User: A phenylalanine sits among the hydrophobic strand residues of this site, on a DUF1805 domain-containing protein from Bacillota. How does an 87-residue minibinder meet that surface?

Target: MVINVQNIELKKGSVLGIEIDYPKTKFLSITVSNIGYVMCGILDVKILDALHLERRIIAAKIPGASNLMDLLSLQITEVTETAAKIGIKVGMTGEEAINGMLDAKIPK

Starting binder: PPEEFEDAVMDMIELFMELKRELAKLKKKGKGKDEEEIRELMMETQDVLLDFLESMSKKMLGGEGDPTEVVKAAIEKFKKIKKKLRR

The two are predicted to dock like this:
């Protein structure tokens, strides 16, 4: 069992990576504080979509990621409606989406 | 210390996974009077997880506080959802 909580420093800012190896399942997420999330496949992004959440969640899903580096390098397959509104698209890498979130960050 | 944090994280993840399974099972049983309640509990479960991720991000990036407290708070919220589900 591995729990890895890692500050990931990118050129445009720092984000938090969480990796938890649970038997037969991996929980993988990168959180862009106050903005959004890039996550591996355990969560159903469609449940987070605008039909049922007043929070207007910005999230993108990368299934098949095996570690936090995969969340940066592999391609997004699903996005919430709010993520799409700020330009995050299926086919982007996780890093591209995170950079898009960091560019959309609330002014100081 | 690390062992308390790791134990709490494992407890939290196990509880989250159990809630997801139970809610999915209840949704599959179909059209009870509580279909909207089940949907609300599914949303609440997801909200607790996202709030945990945001709180952890603030704690770890800010370098302040005890991250174990963030995990324990999430556990308490998941337990409340489980109580609603079992009643």
């Amino acid at each position: 069992m591995v729990i890895n909580v890692q500050n990931i420093e990118l050129k445009k800012g720092s984000v938090l990576g969480i990796e938890i190896d649970y038997p037969k399942t991996k929980f993988l997420s990168i959180t862009v504080s106050n903005i959004g999330y890039v996550m591996c496949g355990i969560l159903d992004v469609k449940i987070l979509d605008a039909l049922h959440l007043e929070r207007r969640i910005i999230a993108a899903k990368i299934p098949g990621a095996s570690n936090l580096m995969d969340l940066l390098s592999l391609q997004i397959t699903e996005v919430t409606e709010t993520a799409a509104k700020i330009g995050i698209k299926v086919g982007m890498t996780g890093e591209e989406a995170i950079n898009g979130m960091l560019d959309a960050k609330i002014p100081k | 210390p690390p062992e308390e944090f790791e134990d709490a994280v494992m407890d939290m993840i196990e509880l989250f996974m159990e809630l997801k399974r139970e809610l999915a099972k209840l949704k599959k049983k179909g059209k009870g009077k509580d279909e909207e309640e089940i949907r609300e509990l599914m949303m609440e479960t997801q909200d607790v997880l996202l709030d945990f991720l945001e709180s952890m991000s603030k704690k770890m990036l800010g370098g302040e506080g005890d991250p174990t407290e963030v995990v324990k708070a999430a556990i308490e919220k998941f337990k409340k959802i489980k109580k609603k589900l079992r009643r």

Model: That residue is the target's F27. Binder helix 1 covers the target's I3, I20, Y22 and F27, while helix 2 runs from the target's helical H52 and R55 across the strands to L16. The structures are computed, so every effect on binding is a prediction rather than a measurement. Below, "position" always means the binder, and names such as F27 always mean the target.

User: Position 53 touches F27, S29, Y37 and M39, and position 54 hydrogen-bonds to S33 and the N34 backbone. What about L to I at position 53 with E to D at position 54?

Model: The pair is predicted to be strongly damaging. No reliable complex emerges, leaving no contacts to interpret. Isoleucine's branching may fit poorly, or aspartate may be too short to reach the loop.

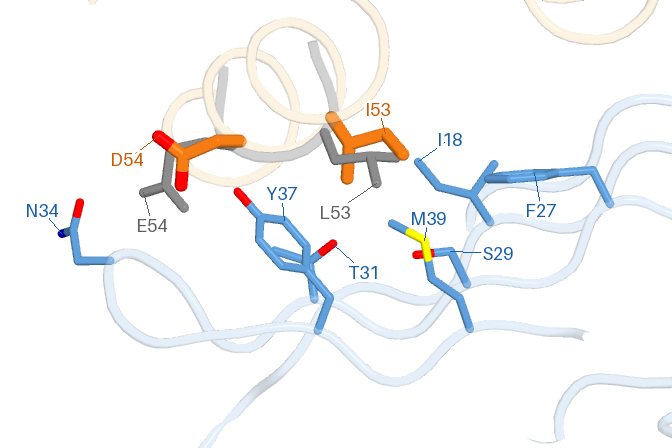
L to I at position 53 and E to D at position 54 near F27, Y37 and N34, with old side chains gray, new ones orange and target residues blue. Dashes in these pictures mark polar contacts in a single prediction; the text counts only contacts that most of the models share.

User: Position 50 contacts Y37, L48 and I57. What about L to I at position 50 with L to Q at position 53?

Model: These mutations are predicted to be tolerated, without gain, so the starting design remains the current lead. Isoleucine meets Y37, L43 and L48. Glutamine keeps F27 and Y37 and hydrogen-bonds to S29, whose hydroxyl probably helps accommodate a polar group here.

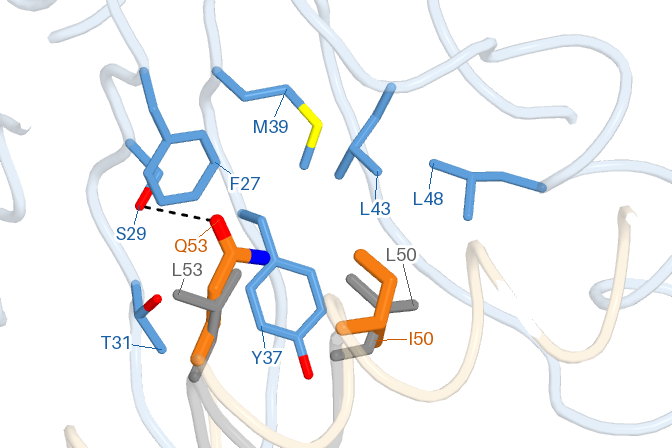
L to I at position 50 and L to Q at position 53, with F27, S29, Y37 and L48.

User: Position 51 forms a salt bridge with R55. How about D to F at position 51 with L to H at position 53?

Model: This variant is predicted to be damaging. Histidine hydrogen-bonds to S29 and T31, but phenylalanine finds no lasting partner, and position 54 loses S33. Either the missing salt bridge or histidine's rigid ring could be responsible.

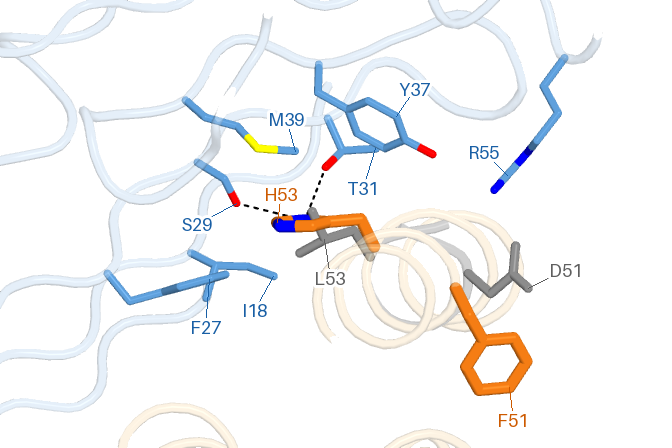
D to F at position 51 and L to H at position 53, with S29, T31 and R55.

User: Position 56 rests on L16 and I18, and position 60 on V5 and L16. What follows from M to E at position 56 and M to A at position 60?

Model: The predicted effect is severely damaging, and the binder cannot be placed with confidence. Putting a charge against this greasy patch while shortening its neighbor plausibly undoes the packing.

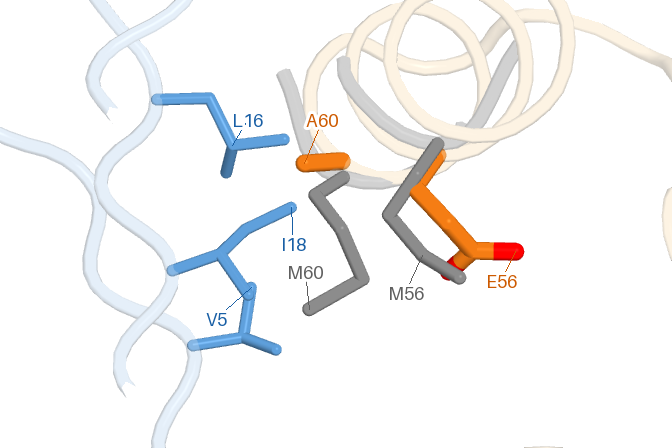
M to E at position 56 and M to A at position 60, with V5, L16 and I18.

User: Position 57 lies against L16 and T31. What about M to F at position 56 with S to I at position 57?

Model: That is also predicted to be strongly damaging, with no dependable pose. Hydrophobicity alone seems insufficient, and these bulkier, stiffer side chains may crowd the strands.

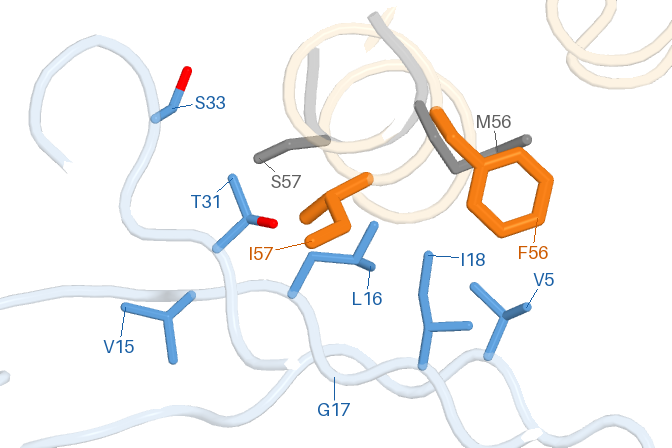
M to F at position 56 and S to I at position 57, laid onto the earlier design's pose beside L16, I18 and T31.

User: Position 58 hydrogen-bonds to N34, and position 61 touches N7, S14 and V15. What about K to E at position 58 and L to E at position 61?

Model: Together they are predicted to be tolerated, leaving the current lead unchanged. Position 58 now only grazes S33 and N34, while position 61 hydrogen-bonds to S33 and forms a salt bridge with K105. Gains and losses may cancel.

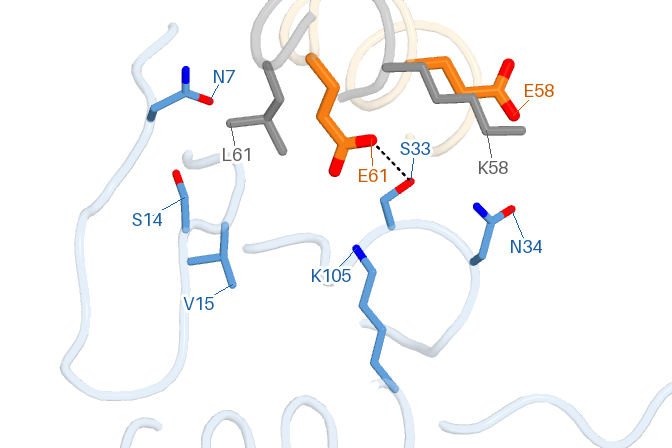
K to E at position 58 and L to E at position 61, with S33, N34 and K105.

User: Position 1 has no regular target contact, and position 13 touches I20, Y22 and F27. How do P to S at position 1 and I to M at position 13 fare?

Model: This variant is predicted to be advantageous and becomes the current lead. Serine stays out of the interface, and methionine meets the same three residues. Its flexible chain may fit the aromatic rings better, though the contacts do not settle which mutation helps.

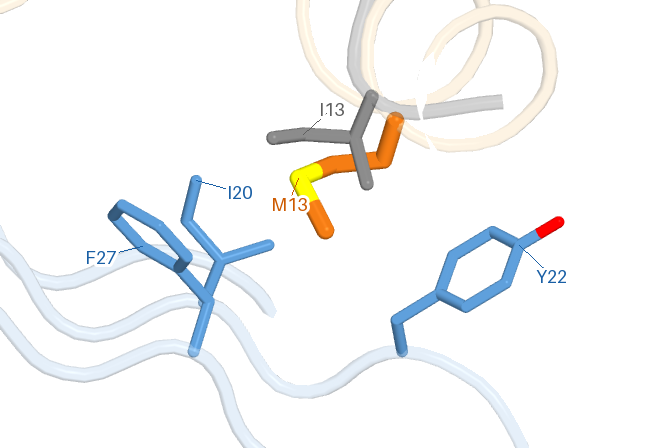
I to M at position 13, with I20, Y22 and F27.

User: Position 6 touches I3, and position 14 touches Y22. What about E to Q at position 6 and E to K at position 14?

Model: They are predicted to be tolerated and are not kept. Both contacts persist, suggesting that neither depends on a negative charge.

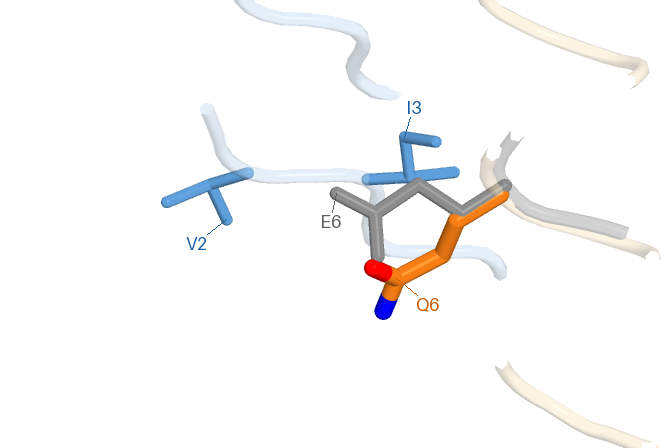
E to Q at position 6, with V2 and I3.

User: Position 42 touches I47, and position 61 now meets N7, S14, V15 and L16. What about M to W at position 42 with L to H at position 61?

Model: The prediction is a tolerated change, so the current lead stands. Tryptophan adds a hydrogen bond to D44, and histidine bonds to N7 and S14. Position 20 loses I42, perhaps offsetting those additions.

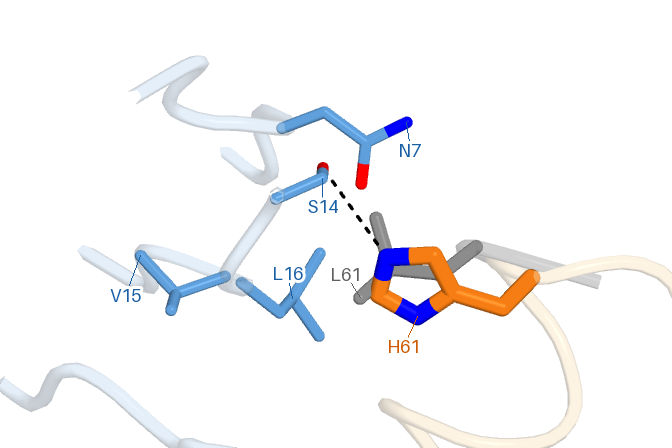
L to H at position 61, with N7, S14, V15 and L16.

User: Position 43 currently rests against I47, A50 and L51, and position 53 retains its original contacts. What about M to G at position 43 and L to N at position 53?

Model: The combination is predicted to be advantageous, and both mutations carry forward. Glycine's backbone hydrogen-bonds to H52, while asparagine bonds to S29 and keeps F27 and Y37. Position 46 gains L43, L48 and a bond to the I42 backbone. Less bulk may let helix 2 settle closer, but neither mutation is tested alone.

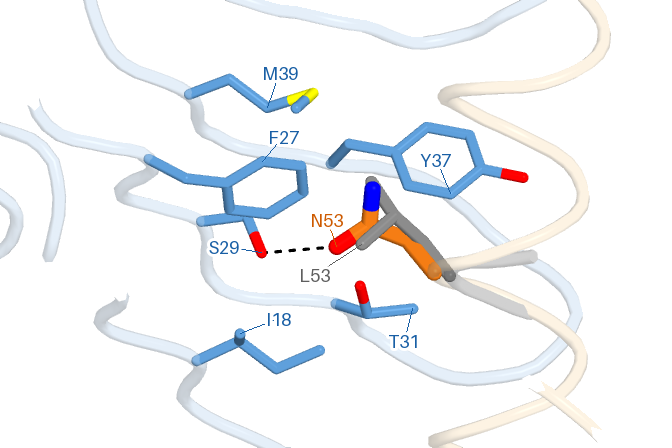
L to N at position 53, with F27, S29 and Y37.

User: Position 39 touches I47, while position 65, in a loop, has no stable partner. What about R to K at position 39 and G to H at position 65?

Model: This pair is predicted to be tolerated and is not adopted. Lysine keeps I47, presumably through a similar hydrocarbon stem, and histidine stays unengaged.

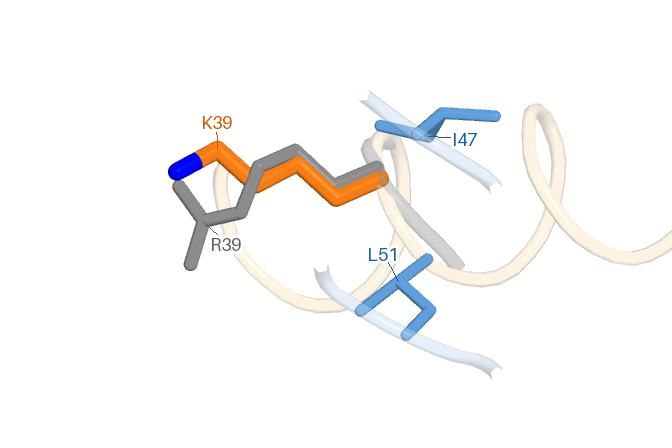
R to K at position 39, with I47 and L51.

User: Position 9 contacts I3 and I20, and position 12 just brushes I20. What happens with V to A at position 9 and M to Y at position 12?

Model: The result is predicted to be advantageous, making this the current lead. Alanine keeps only I3, tyrosine lies against I20 and F27, and position 52 also gains I20. The smaller residue may make room for the ring, although their contributions cannot be separated.

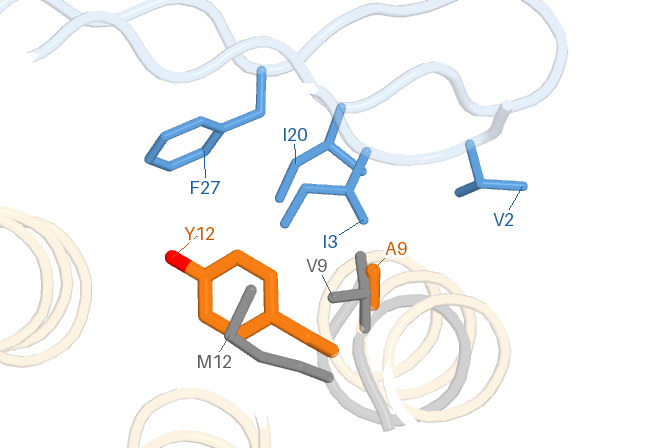
V to A at position 9 and M to Y at position 12, with I3, I20 and F27.

User: Position 42 now only skims D44 and I47, and position 61 has no consistent contact. What about M to R at position 42 with L to D at position 61?

Model: They are predicted to be tolerated, and the current lead stays. Arginine touches I47 and forms a salt bridge with D44, while aspartate grazes S33. Competition from water may limit what that bridge adds.

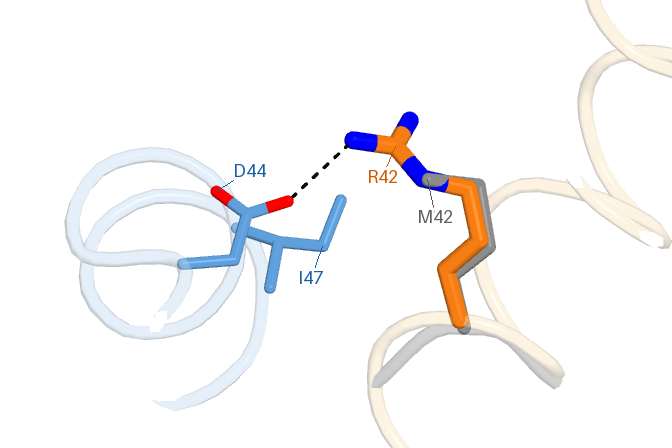
M to R at position 42, with D44 and I47.

User: Position 46 hydrogen-bonds to the I42 and D44 backbones and touches L43, D44, I47 and L48. What if M to R at position 42 accompanies Q to M at position 46?

Model: That variant is predicted to be damaging. Methionine preserves the packing but lacks the amide that makes both hydrogen bonds. Since arginine makes the same contacts as in the tolerated variant, those lost bonds are the likelier cause.

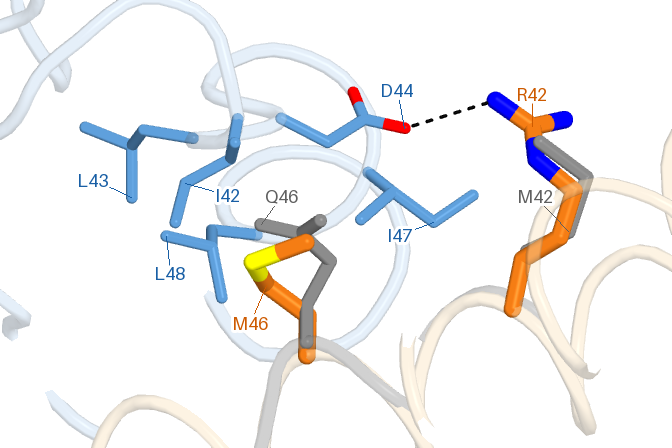
M to R at position 42 and Q to M at position 46, with I42, D44 and I47.

User: Position 6 now touches M1 and V2, and position 49 sits against F27, M39 and I42. What about E to K at position 6 and L to H at position 49?

Model: A strongly damaging effect is predicted. Lysine shifts to I3, histidine loses I42, and the rings at positions 12 and 52 lose I20. A polar ring may disturb this hydrophobic cluster, though the charge reversal could contribute.

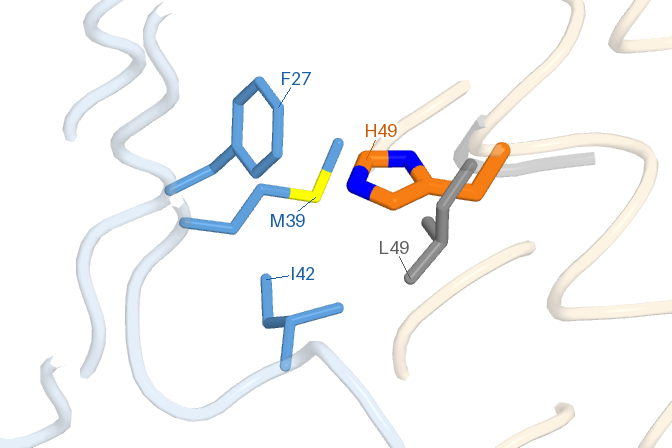
L to H at position 49, with F27, M39 and I42.

User: Position 52 covers I18, I20 and F27, while position 58 lightly meets S33 and N34. What about F to T at position 52 with K to E at position 58?

Model: This is predicted to be severely damaging. Threonine makes no lasting contact, glutamate merely brushes L16, and positions 5, 9 and 12 each lose a partner. The same mutation at position 58 is tolerated in an earlier variant, which points toward the missing ring.

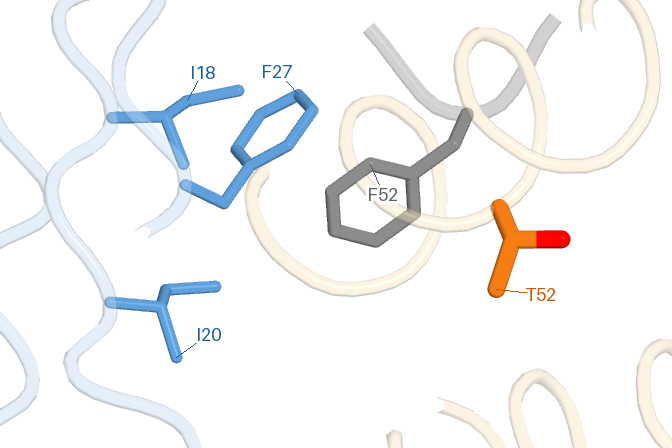
F to T at position 52, with I18, I20 and F27.

User: And F to V at position 52 with S to M at position 57, where serine still touches L16 and T31?

Model: Again the prediction is strongly damaging. Methionine keeps serine's partners, but valine holds none of phenylalanine's. It is probably too short despite being hydrophobic, and added bulk at position 57 may also matter.

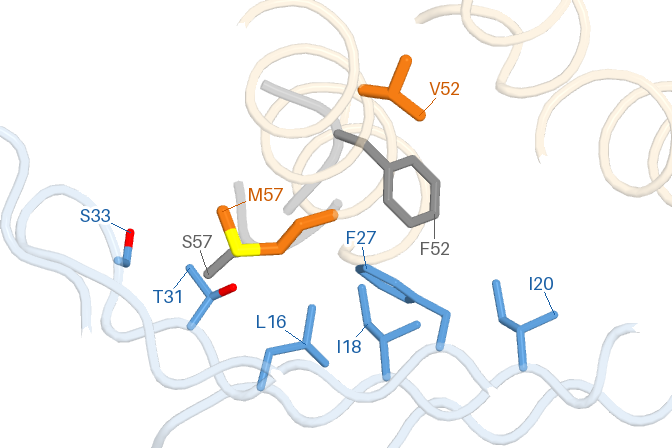
F to V at position 52 and S to M at position 57, with L16, I20, F27 and T31.

User: Position 5 touches I3 and V5, and position 14 touches Y22. How about F to L at position 5 with E to K at position 14?

Model: Both together are predicted to be tolerated, without replacing the current lead. Leucine keeps I3 and lysine keeps Y22, so a ring at position 5 appears dispensable.

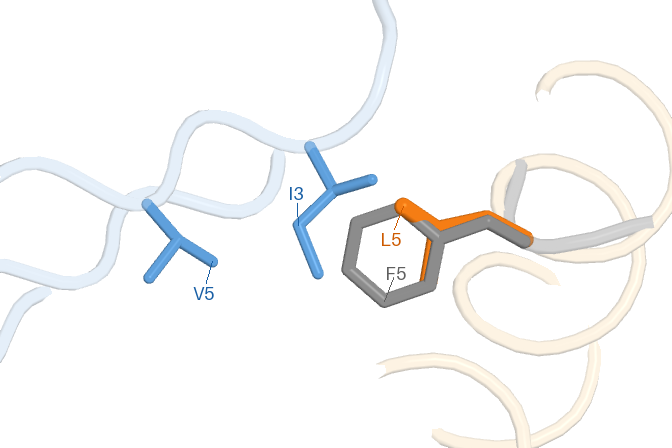
F to L at position 5, with I3 and V5.

User: What about Q to V at position 46, which bonds to the I42 and D44 backbones, plus F to M at position 52, which covers I18, I20 and F27?

Model: The variant is predicted to be severely damaging, and no trustworthy arrangement emerges. Removing both the amide and the ring plausibly takes away two anchors at once.

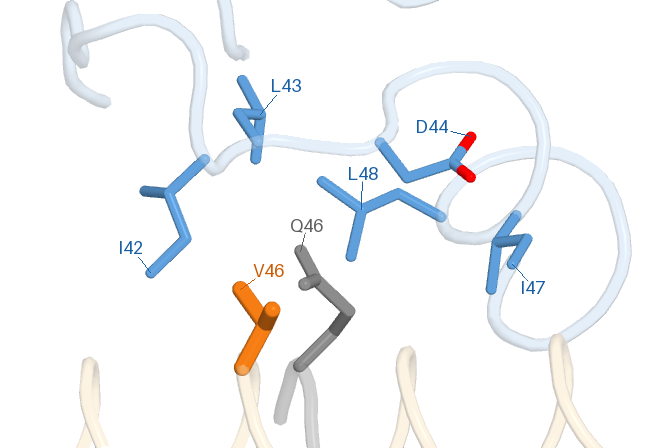
Q to V at position 46, with I42, L43, D44, I47 and L48.

User: Which design comes out best overall?

Model: It combines P to S at position 1, V to A at position 9, M to Y at position 12, I to M at position 13, M to G at position 43 and L to N at position 53. The set is predicted to be strongly advantageous over the start, with a confidently modeled interface.

Final binder: SPEEFEDAAMDYMELFMELKRELAKLKKKGKGKDEEEIRELMGETQDVLLDFNESMSKKMLGGEGDPTEVVKAAIEKFKKIKKKLRR

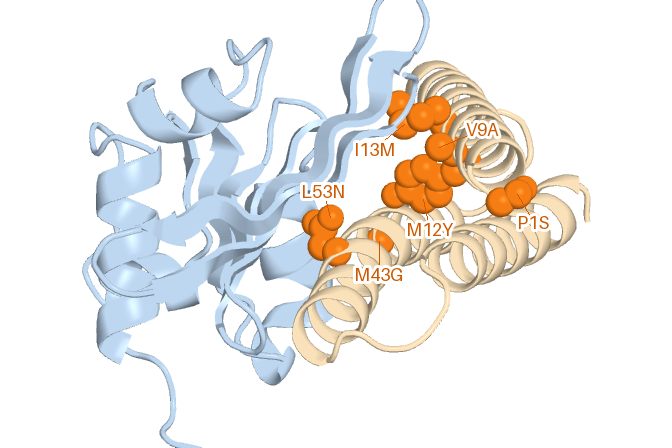
The whole final complex, with the target pale blue, the binder pale orange and side chains that differ from the start as orange spheres.

User: What does this target want from a binder?

Model: The predictions favor a hydrophobic cluster around I20 and F27, with phenylalanine at position 52, leucine at 49, methionine at 13, and tyrosine at 12 paired with alanine at 9. They favor amides where the target offers polar partners: glutamine at position 46 for the I42 and D44 backbones, and asparagine at 53 for S29, accompanied by glycine at 43. Near L16, they favor keeping flexible methionines at positions 56 and 60 and a small serine at 57.

Positions 14, 42 and 61 appear permissive. Judging from paired mutations, the changes to avoid are shrinking position 52, removing the amide at 46, placing polar or charged groups at 49 or 56, and adding bulk at 56 and 57 together.